The target is a PAAR motif-containing protein from Paludibacterium.

Target sequence: MTTAQPYYLATIGSRTRRGGTVVTASSGMELIARVGDKVRYPDGSETEIVSGAGSLLLIAGRPAAIVGSELANGDRIVTTTQTSCAVMPEGKRAVGFLDPAYLGH

Starting nanobody binder, numbered sequentially along the chain: QVKLEESGGGLVQAGGSLRLSCAASGSTSSIRSLGWFRQAPGKEREFVADINWDDGSTYYADSVKGRFTIYRDNYKNTVYLQMNSLKPEDTAVYYCNAETKEFVEEYWGQGTQVTVSS

This is the structural model for those sequences.
Amino acid sequence: MTTAQPYYLATIGSRTRRGGTVVTASSGMELIARVGDKVRYPDGSETEIVSGAGSLLLIAGRPAAIVGSELANGDRIVTTTQTSCAVMPEGKRAVGFLDPAYLGH
Amino acid sequence: QVKLEESGGGLVQAGGSLRLSCAASGSTSSIRSLGWFRQAPGKEREFVADINWDDGSTYYADSVKGRFTIYRDNYKNTVYLQMNSLKPEDTAVYYCNAETKEFVEEYWGQGTQVTVSS
């Protein structure tokens, strides 16, 4: 019983399921994170965002991070600090959506 | 849709142990991971531990490493949180949480109270 939902872009300040916080974003972009940006945990360790919007939105050649993006350690982004910008994956043409193997091509 | 039913909470003295259970029902084949969060009065809900549904890998918050163990009973679609060496700081409502493989949806249980007296 899942209805279609928007997936909001993740930002600096986005939180993860295991208690991390997104701490980097695109150079020249305000707060929007991308695949490759970093998450920091309270113990000082870091990981990186490995999946995002796929071909639906690239920012300087890297997929935008979204609520639902996976991290290299198996964690996942669960919140964002904004509700204005989202992607909607429609149909089976959402190339690379939430796919860690998608590199922007 | 996934339904989660927690049990096992209660009152225990410091140094004691409790085991929480979370039984999943409904579309359980859609689960990516199942885990536990807790919320003490006046604090934000915080991650405690989770287990990956497919490969069984586990992850723990620093505050509970070495004291809590999460594990799964494959026959009952149930995840357990064994809590040992409990401290008053562990007092909270403990919530079971499931996330799904597609569309990254979350489901929450109703919560079970754990109170650790000193």

Every structure and binding outcome here is a computed prediction, not a measurement.

How should a binder with Phe103 changed to Pro rank against the reference, which for now is the starting design? Level with it, by prediction. In the binder's CDR3 loop, Phe103 makes a backbone hydrogen bond to target Tyr7. Proline, which has no backbone NH, only grazes Tyr7, and binder Glu99 stops resting against target Arg17. However, binder Val104 takes up a backbone bond to Tyr7, which may compensate. Phe103 stays.

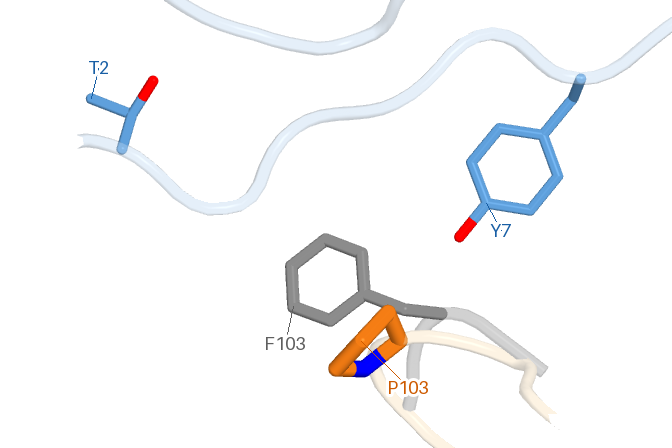
Phe103 to Pro beside target Thr2 and Tyr7, with the old side chain in gray, the new one in orange and target residues in blue. Here and below, any dashes link polar atoms that lie close in one sampled model; the discussion ignores those that don't recur across predictions.

After changing Val104 to Leu, does predicted binding go down? No, it stays level. This CDR3 valine lies against target Gly68 and Arg76, and the longer leucine reaches target Val67 as well. The added nonpolar contact brings no clear benefit, so the reference is unchanged.

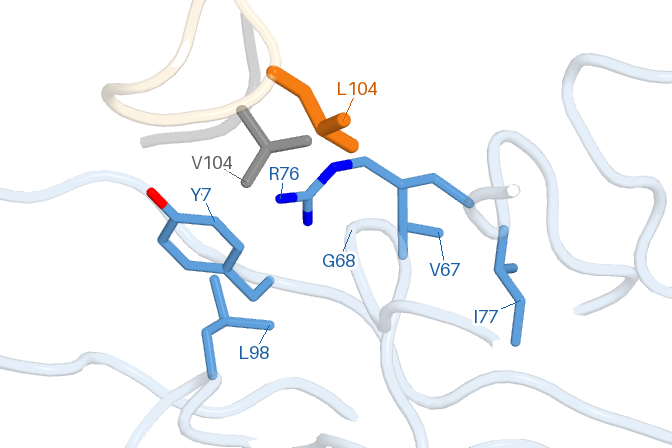
Val104 to Leu, with target residues including Val67, Gly68 and Arg76.

True or false: changing Tyr59 to Glu is predicted to weaken binding? True, and by a wide margin. Tyr59, in CDR2, lies against target Arg18, whereas the glutamate variant cannot be placed reliably on the target. An acid might seem a natural partner for arginine, but this spot probably depends on the broad face of the ring. Tyr59 stays.

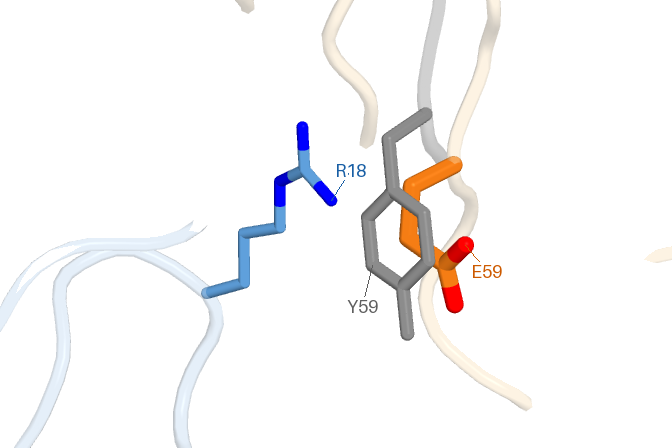
Tyr59 to Glu, shown with target Arg18.

With Asp50 changed to Trp, is the binder predicted to hold more tightly than the reference? No, far less tightly. Asp50, in CDR2, forms salt bridges with target Arg17 and Arg18, and with tryptophan no dependable bound arrangement emerges. The change likely removes the charge that balances these arginines while crowding their space, and it is dropped.

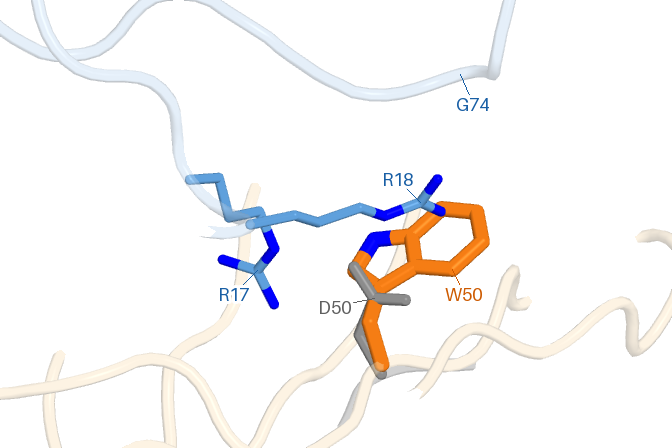
Asp50 to Trp, laid onto the earlier design's pose, with target Arg17, Arg18 and Gly74.

If we change Glu99 to Asp, should we expect the binder to improve? Yes, an improvement is expected. In CDR3, Glu99 rests against target Arg17 and forms a salt bridge with target Arg76. Aspartate keeps that bridge and packs against Arg76, which binder Val104 ceases to do. Binder Arg32 also gains a hydrogen bond to the backbone of target Gly74. The same charge on a shorter side chain may let the neighboring residues settle better. This variant becomes the reference.

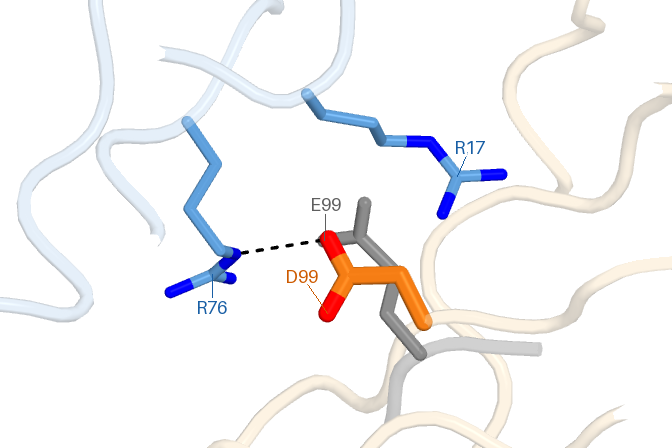
Glu99 to Asp, shown with target Arg17 and Arg76.

How should the Leu34 to Ile variant rank against the reference? Above it, according to the prediction. Either side chain at this CDR1 position only brushes target Arg17, and the one new feature, binder Arg32 coming near the equally positive Arg17, is hardly attractive. The contacts do not explain the gain, though isoleucine's branching near the backbone might steady the local fold. Ile34 is carried forward.

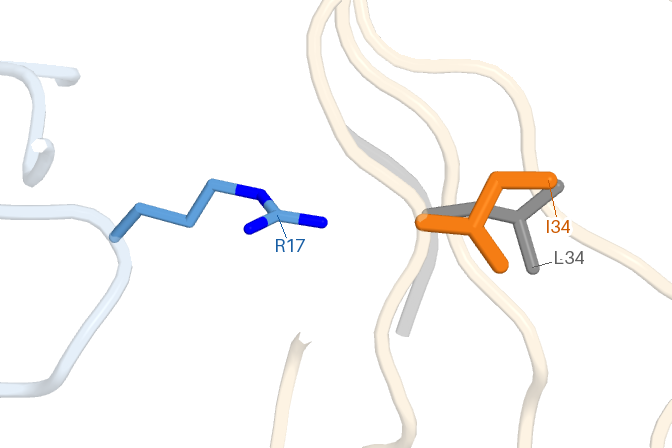
Leu34 to Ile, shown with target Arg17.

Does predicted binding fall once Ala98 is changed to Ser? No, it holds level. Binder Ala98, in CDR3, skims target Arg17, while serine makes no lasting contact with the target. Binder Val104 regains its packing against target Arg76, and binder Asp99 loses packing against Arg17. A small polar residue seems tolerated without being useful, and Ala98 is retained.

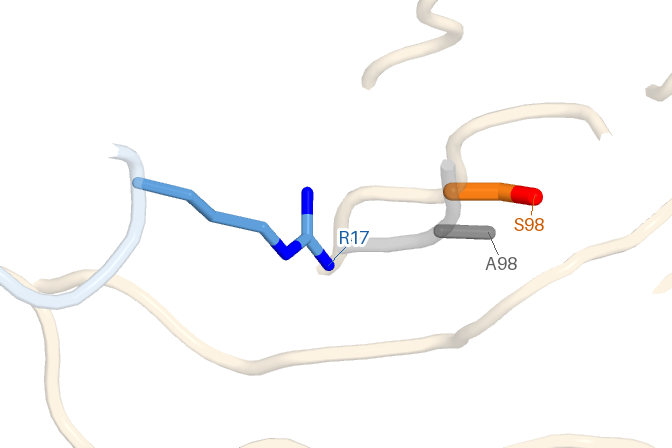
Ala98 to Ser, shown with target Arg17.

True or false: the Ala98 to Leu variant is expected to bind less tightly than the reference? True, it is. Like serine, leucine gives up alanine's faint contact with target Arg17. Binder Arg32 meanwhile moves away from Arg17 and against target Glu70. Since serine is tolerated, bulk is the likelier problem, perhaps by disturbing the binder's own packing. The change is discarded.

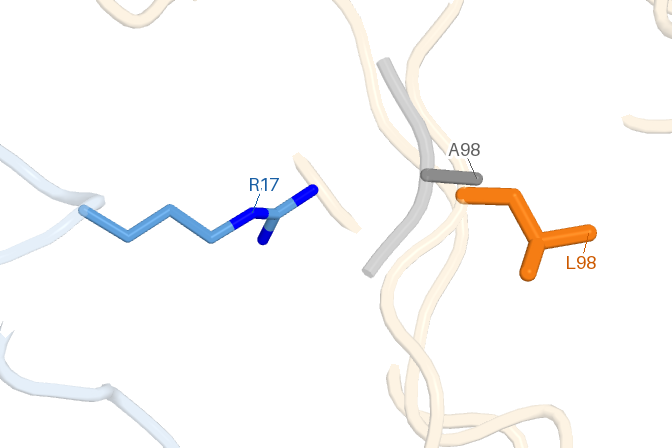
Ala98 to Leu, shown with target Arg17.

Does changing Gly35 to Gln give tighter predicted binding? No, much weaker. Gly35, in CDR1, sits just within reach of target Arg17, and the glutamine variant finds no convincing position on the target. Glycine may be valuable for the room it leaves, so that a long side chain here would obstruct the arginine. Gly35 stays.

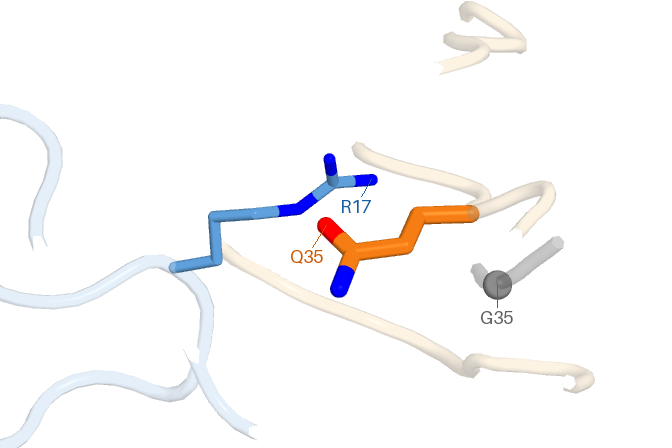
Gly35 to Gln, shown with target Arg17.

If we change Arg32 to Tyr, should we expect a better binder? No, expect a decline. This CDR1 arginine sits near the like charges of target Arg17 and Arg76, which looks unfavorable. Yet it also forms a salt bridge with target Glu70, donates a hydrogen bond to the backbone of target Gly74 and lies along Arg76. Tyrosine keeps only the packing against Arg76. The polar contacts apparently outweigh the repulsion, and Arg32 is kept.

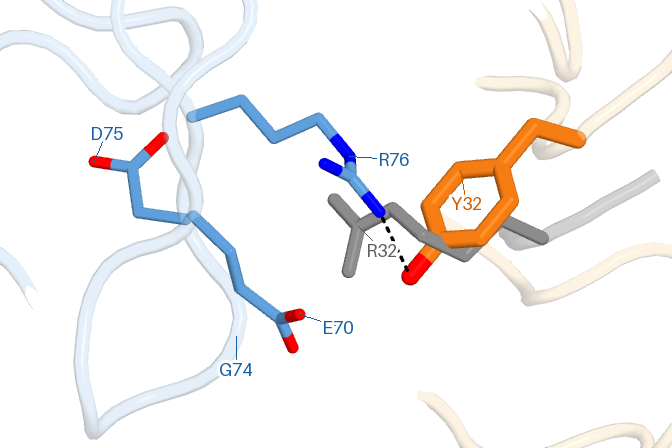
Arg32 to Tyr, shown with target Glu70, Gly74, Asp75 and Arg76.

Where should a variant with both Asp99 to Glu and Glu102 to Gln rank? Below the reference, by prediction. Both changes are in CDR3. As modelled in this trial, Asp99 packs and pairs its charge with target Arg17, and glutamate extends both interactions to target Arg76. Gln102 loses the light contact Glu102 has with target Tyr7 and Leu98. Binder Thr100 also loses its backbone hydrogen bond to Arg76, and binder Arg32 draws away from Arg17. The decline fits the earlier preference for Asp99, but this trial cannot separate the changes, and neither is kept.

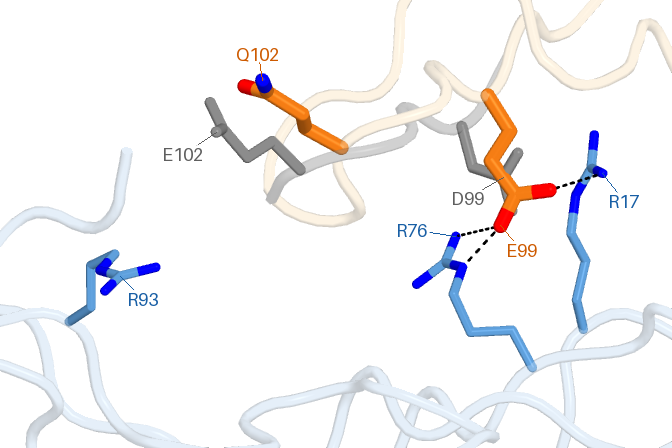
Asp99 to Glu and Glu102 to Gln, shown with target Arg17, Arg76 and Arg93.

After changing Tyr59 to Arg, does modelled binding go down? Yes, steeply. The ring that lies against target Arg18 is gone, and no trustworthy complex is predicted. Repulsion between the arginines may contribute, but glutamate also fares very badly here, so losing tyrosine is the simpler shared explanation. The reference stands.

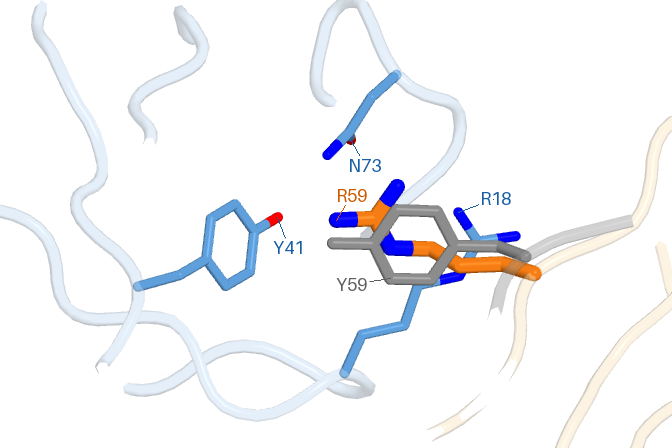
Tyr59 to Arg, shown with target Arg18, Tyr41 and Asn73.

True or false: changing Arg32 to Gln loosens predicted binding? True, it does. Glutamine removes the like charge near target Arg17 and Arg76, but it only grazes target Glu70, Gly74 and Arg76, where arginine has its salt bridge, hydrogen bond and packing. As with tyrosine, relieving the repulsion seems to cost more than it returns. Arg32 stays.

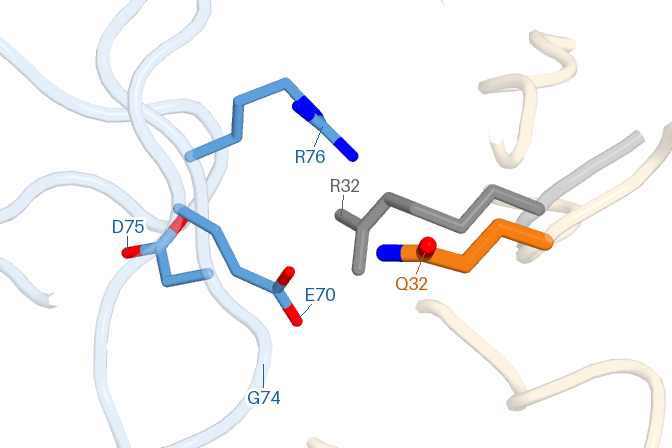
Arg32 to Gln, shown with target Glu70, Gly74, Asp75 and Arg76.

Is the Val104 to Ile variant predicted to bind more tightly than the reference? No, about as tightly. In the current reference, Val104 makes only glancing contact with target Tyr7, while isoleucine settles against target Tyr7, Gly68, Arg76 and Leu98. Touching more of the target does not necessarily improve a design, and this change is not adopted.

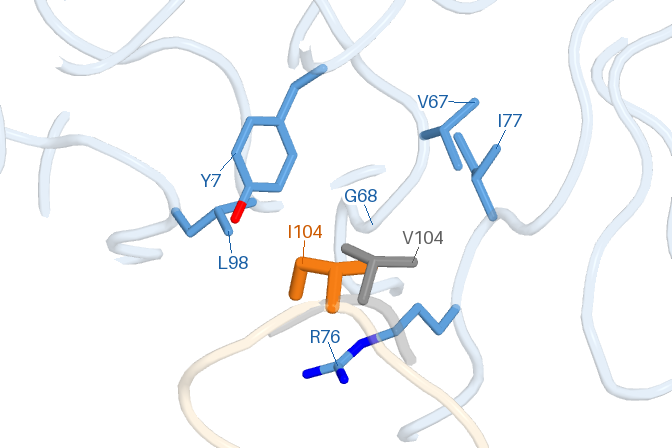
Val104 to Ile, with target residues including Tyr7, Gly68, Arg76 and Leu98.

If we introduce Phe103 to Pro and Val104 to Leu together, should we expect the binder to improve? Yes, a gain is expected. Beforehand, both residues only brush target Tyr7, with Phe103 also skimming target Arg76. Now Pro103 nestles against target Tyr7 and Leu98 and makes a backbone hydrogen bond to Arg76, while Leu104 lies against target Gln5, Tyr7 and Val67. Binder Lys65 also gains a salt bridge with target Asp43.

Proline may shape the loop so that leucine fits this largely nonpolar patch. Each change alone is neutral in the starting design, so the gain could arise from their pairing or from the presence of Asp99 and Ile34. Both join the reference.

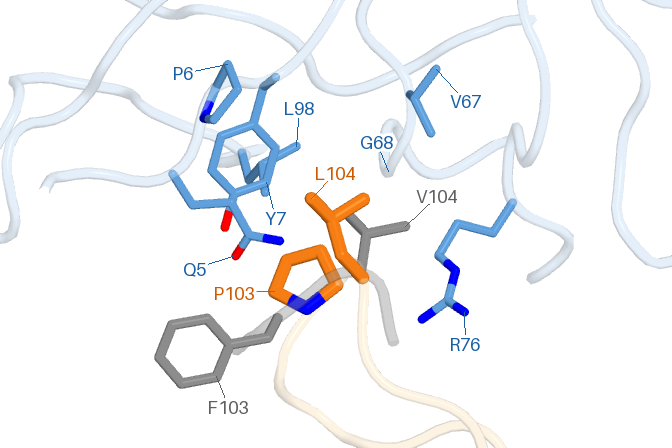
Phe103 to Pro and Val104 to Leu, with target residues including Gln5, Tyr7, Val67, Arg76 and Leu98.

How should the Glu106 to Asp variant rank against the reference? Level with it in predicted binding. Glu106, in CDR3, scarcely reaches target Arg17, and the shorter aspartate has no persistent target contact. So marginal an interaction probably contributes little, and Glu106 is left in place.

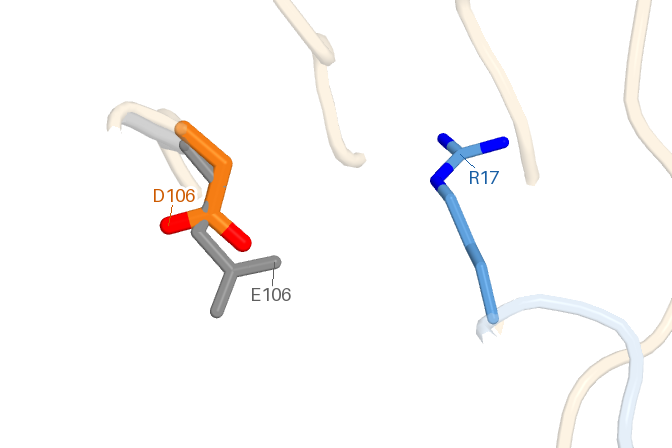
Glu106 to Asp, shown with target Arg17.

Does computed binding drop when Tyr59 is changed to Leu? Yes, by a great deal. Leucine still rests against target Arg18. Elsewhere, binder Lys65 loses its salt bridge with target Asp43, binder Arg32 moves away from target Arg17, binder Asn97 gains a backbone hydrogen bond to Arg17, and binder Pro103 meets target Gly68. These mixed shifts do not readily explain so large a fall. A plausible reading is that Arg18 favors a flat aromatic face, which glutamate, arginine and leucine all lack. Tyr59 stays.

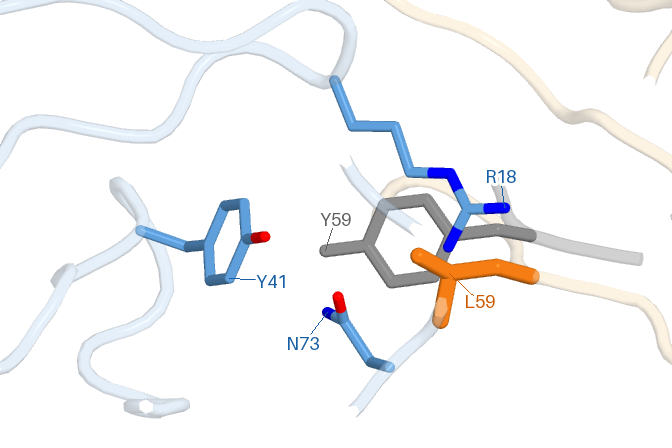
Tyr59 to Leu, shown with target Arg18, Tyr41 and Asn73.

True or false: the Ser33 to Thr variant is predicted to bind less tightly than the reference? False; it is predicted to bind more tightly. Ser33, in CDR1, makes a hydrogen bond to target Arg17, whereas threonine packs against that residue instead. Its extra methyl group may give a snugger fit that is worth more than the bond. Thr33 is carried forward.

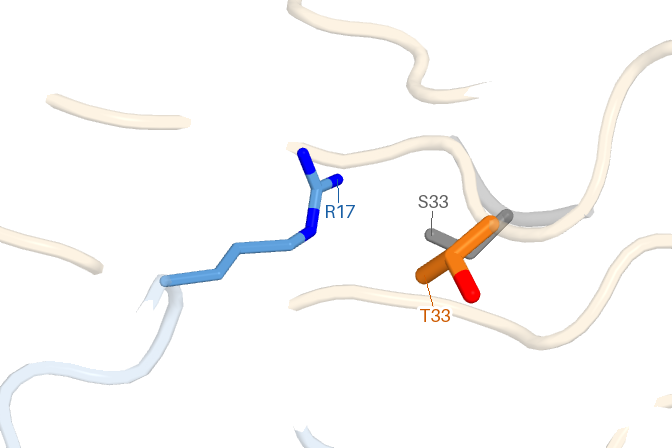
Ser33 to Thr, shown with target Arg17.

Do Ile34 to Val and Asp99 to Asn together give tighter predicted binding? No, far weaker. Valine, like isoleucine, only grazes target Arg17. Asparagine lies against target Arg17 and Arg76 but cannot keep aspartate's salt bridge with Arg76. Binder Arg32 gains a salt bridge with target Glu70 while leaving Arg17 and losing its bond to target Gly74, and binder Asp62 stops packing against target Asp43. Removing a negative charge among arginines is a likely cause, though the valine may share the blame. Neither change is kept.

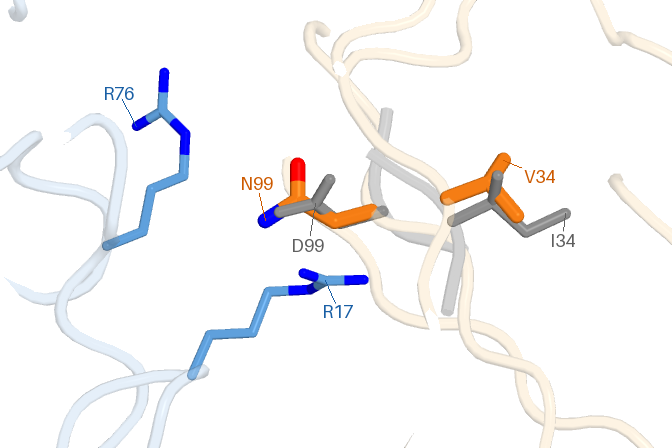
Ile34 to Val and Asp99 to Asn, shown with target Arg17 and Arg76.

The best design overall carries Ser33 to Thr, Leu34 to Ile, Glu99 to Asp, Phe103 to Pro and Val104 to Leu. It ranks far above the starting design in predicted binding, and its interface is modelled with confidence.

Final sequence: QVKLEESGGGLVQAGGSLRLSCAASGSTSSIRTIGWFRQAPGKEREFVADINWDDGSTYYADSVKGRFTIYRDNYKNTVYLQMNSLKPEDTAVYYCNADTKEPLEEYWGQGTQVTVSS

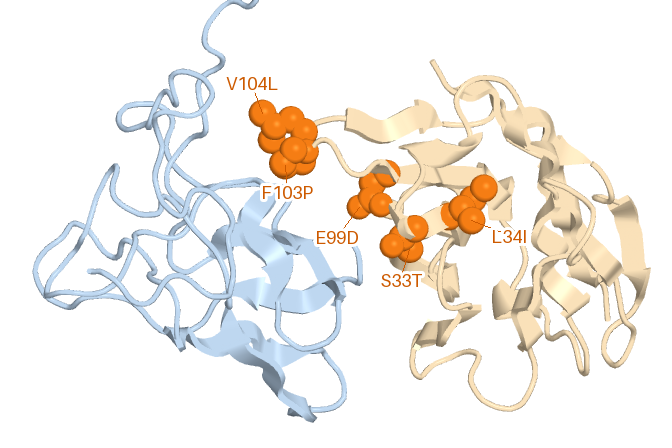
The whole final complex, with the target in pale blue, the binder in pale orange and the side chains that differ from the start as orange spheres.

The predictions favor a binder that surrounds target Arg17, Arg18 and Arg76 with short acids and aromatic rings. Binder Asp50 pairs with Arg17 and Arg18, while binder Asp99 sits between Arg17 and Arg76, where it does better than the longer glutamate. Binder Tyr59 lies against Arg18, and its acidic, basic and aliphatic replacements all fare far worse. The binder's framework rings Phe37 and Phe47 meet Arg17 and Arg18 respectively, and its Asn97 makes a hydrogen bond to Arg17, although no trial tests these positions.

Around that core, the predictions favor Thr33 and Ile34 in the binder, both branched near the backbone, and Arg32, which reaches the backbone of target Gly74 despite the positive charges nearby. In CDR3, they favor Pro103 together with Leu104 against the patch formed by target Tyr7, Val67 and Leu98, whereas enlarging binder residue 104 alone brings no clear gain.

The changes to avoid, by these predictions, are adding bulk at binder Gly35 or Ala98, giving up the ring of Tyr59, trading Arg32 for a neutral residue and, probably, removing the negative charge of Asp50 or Asp99.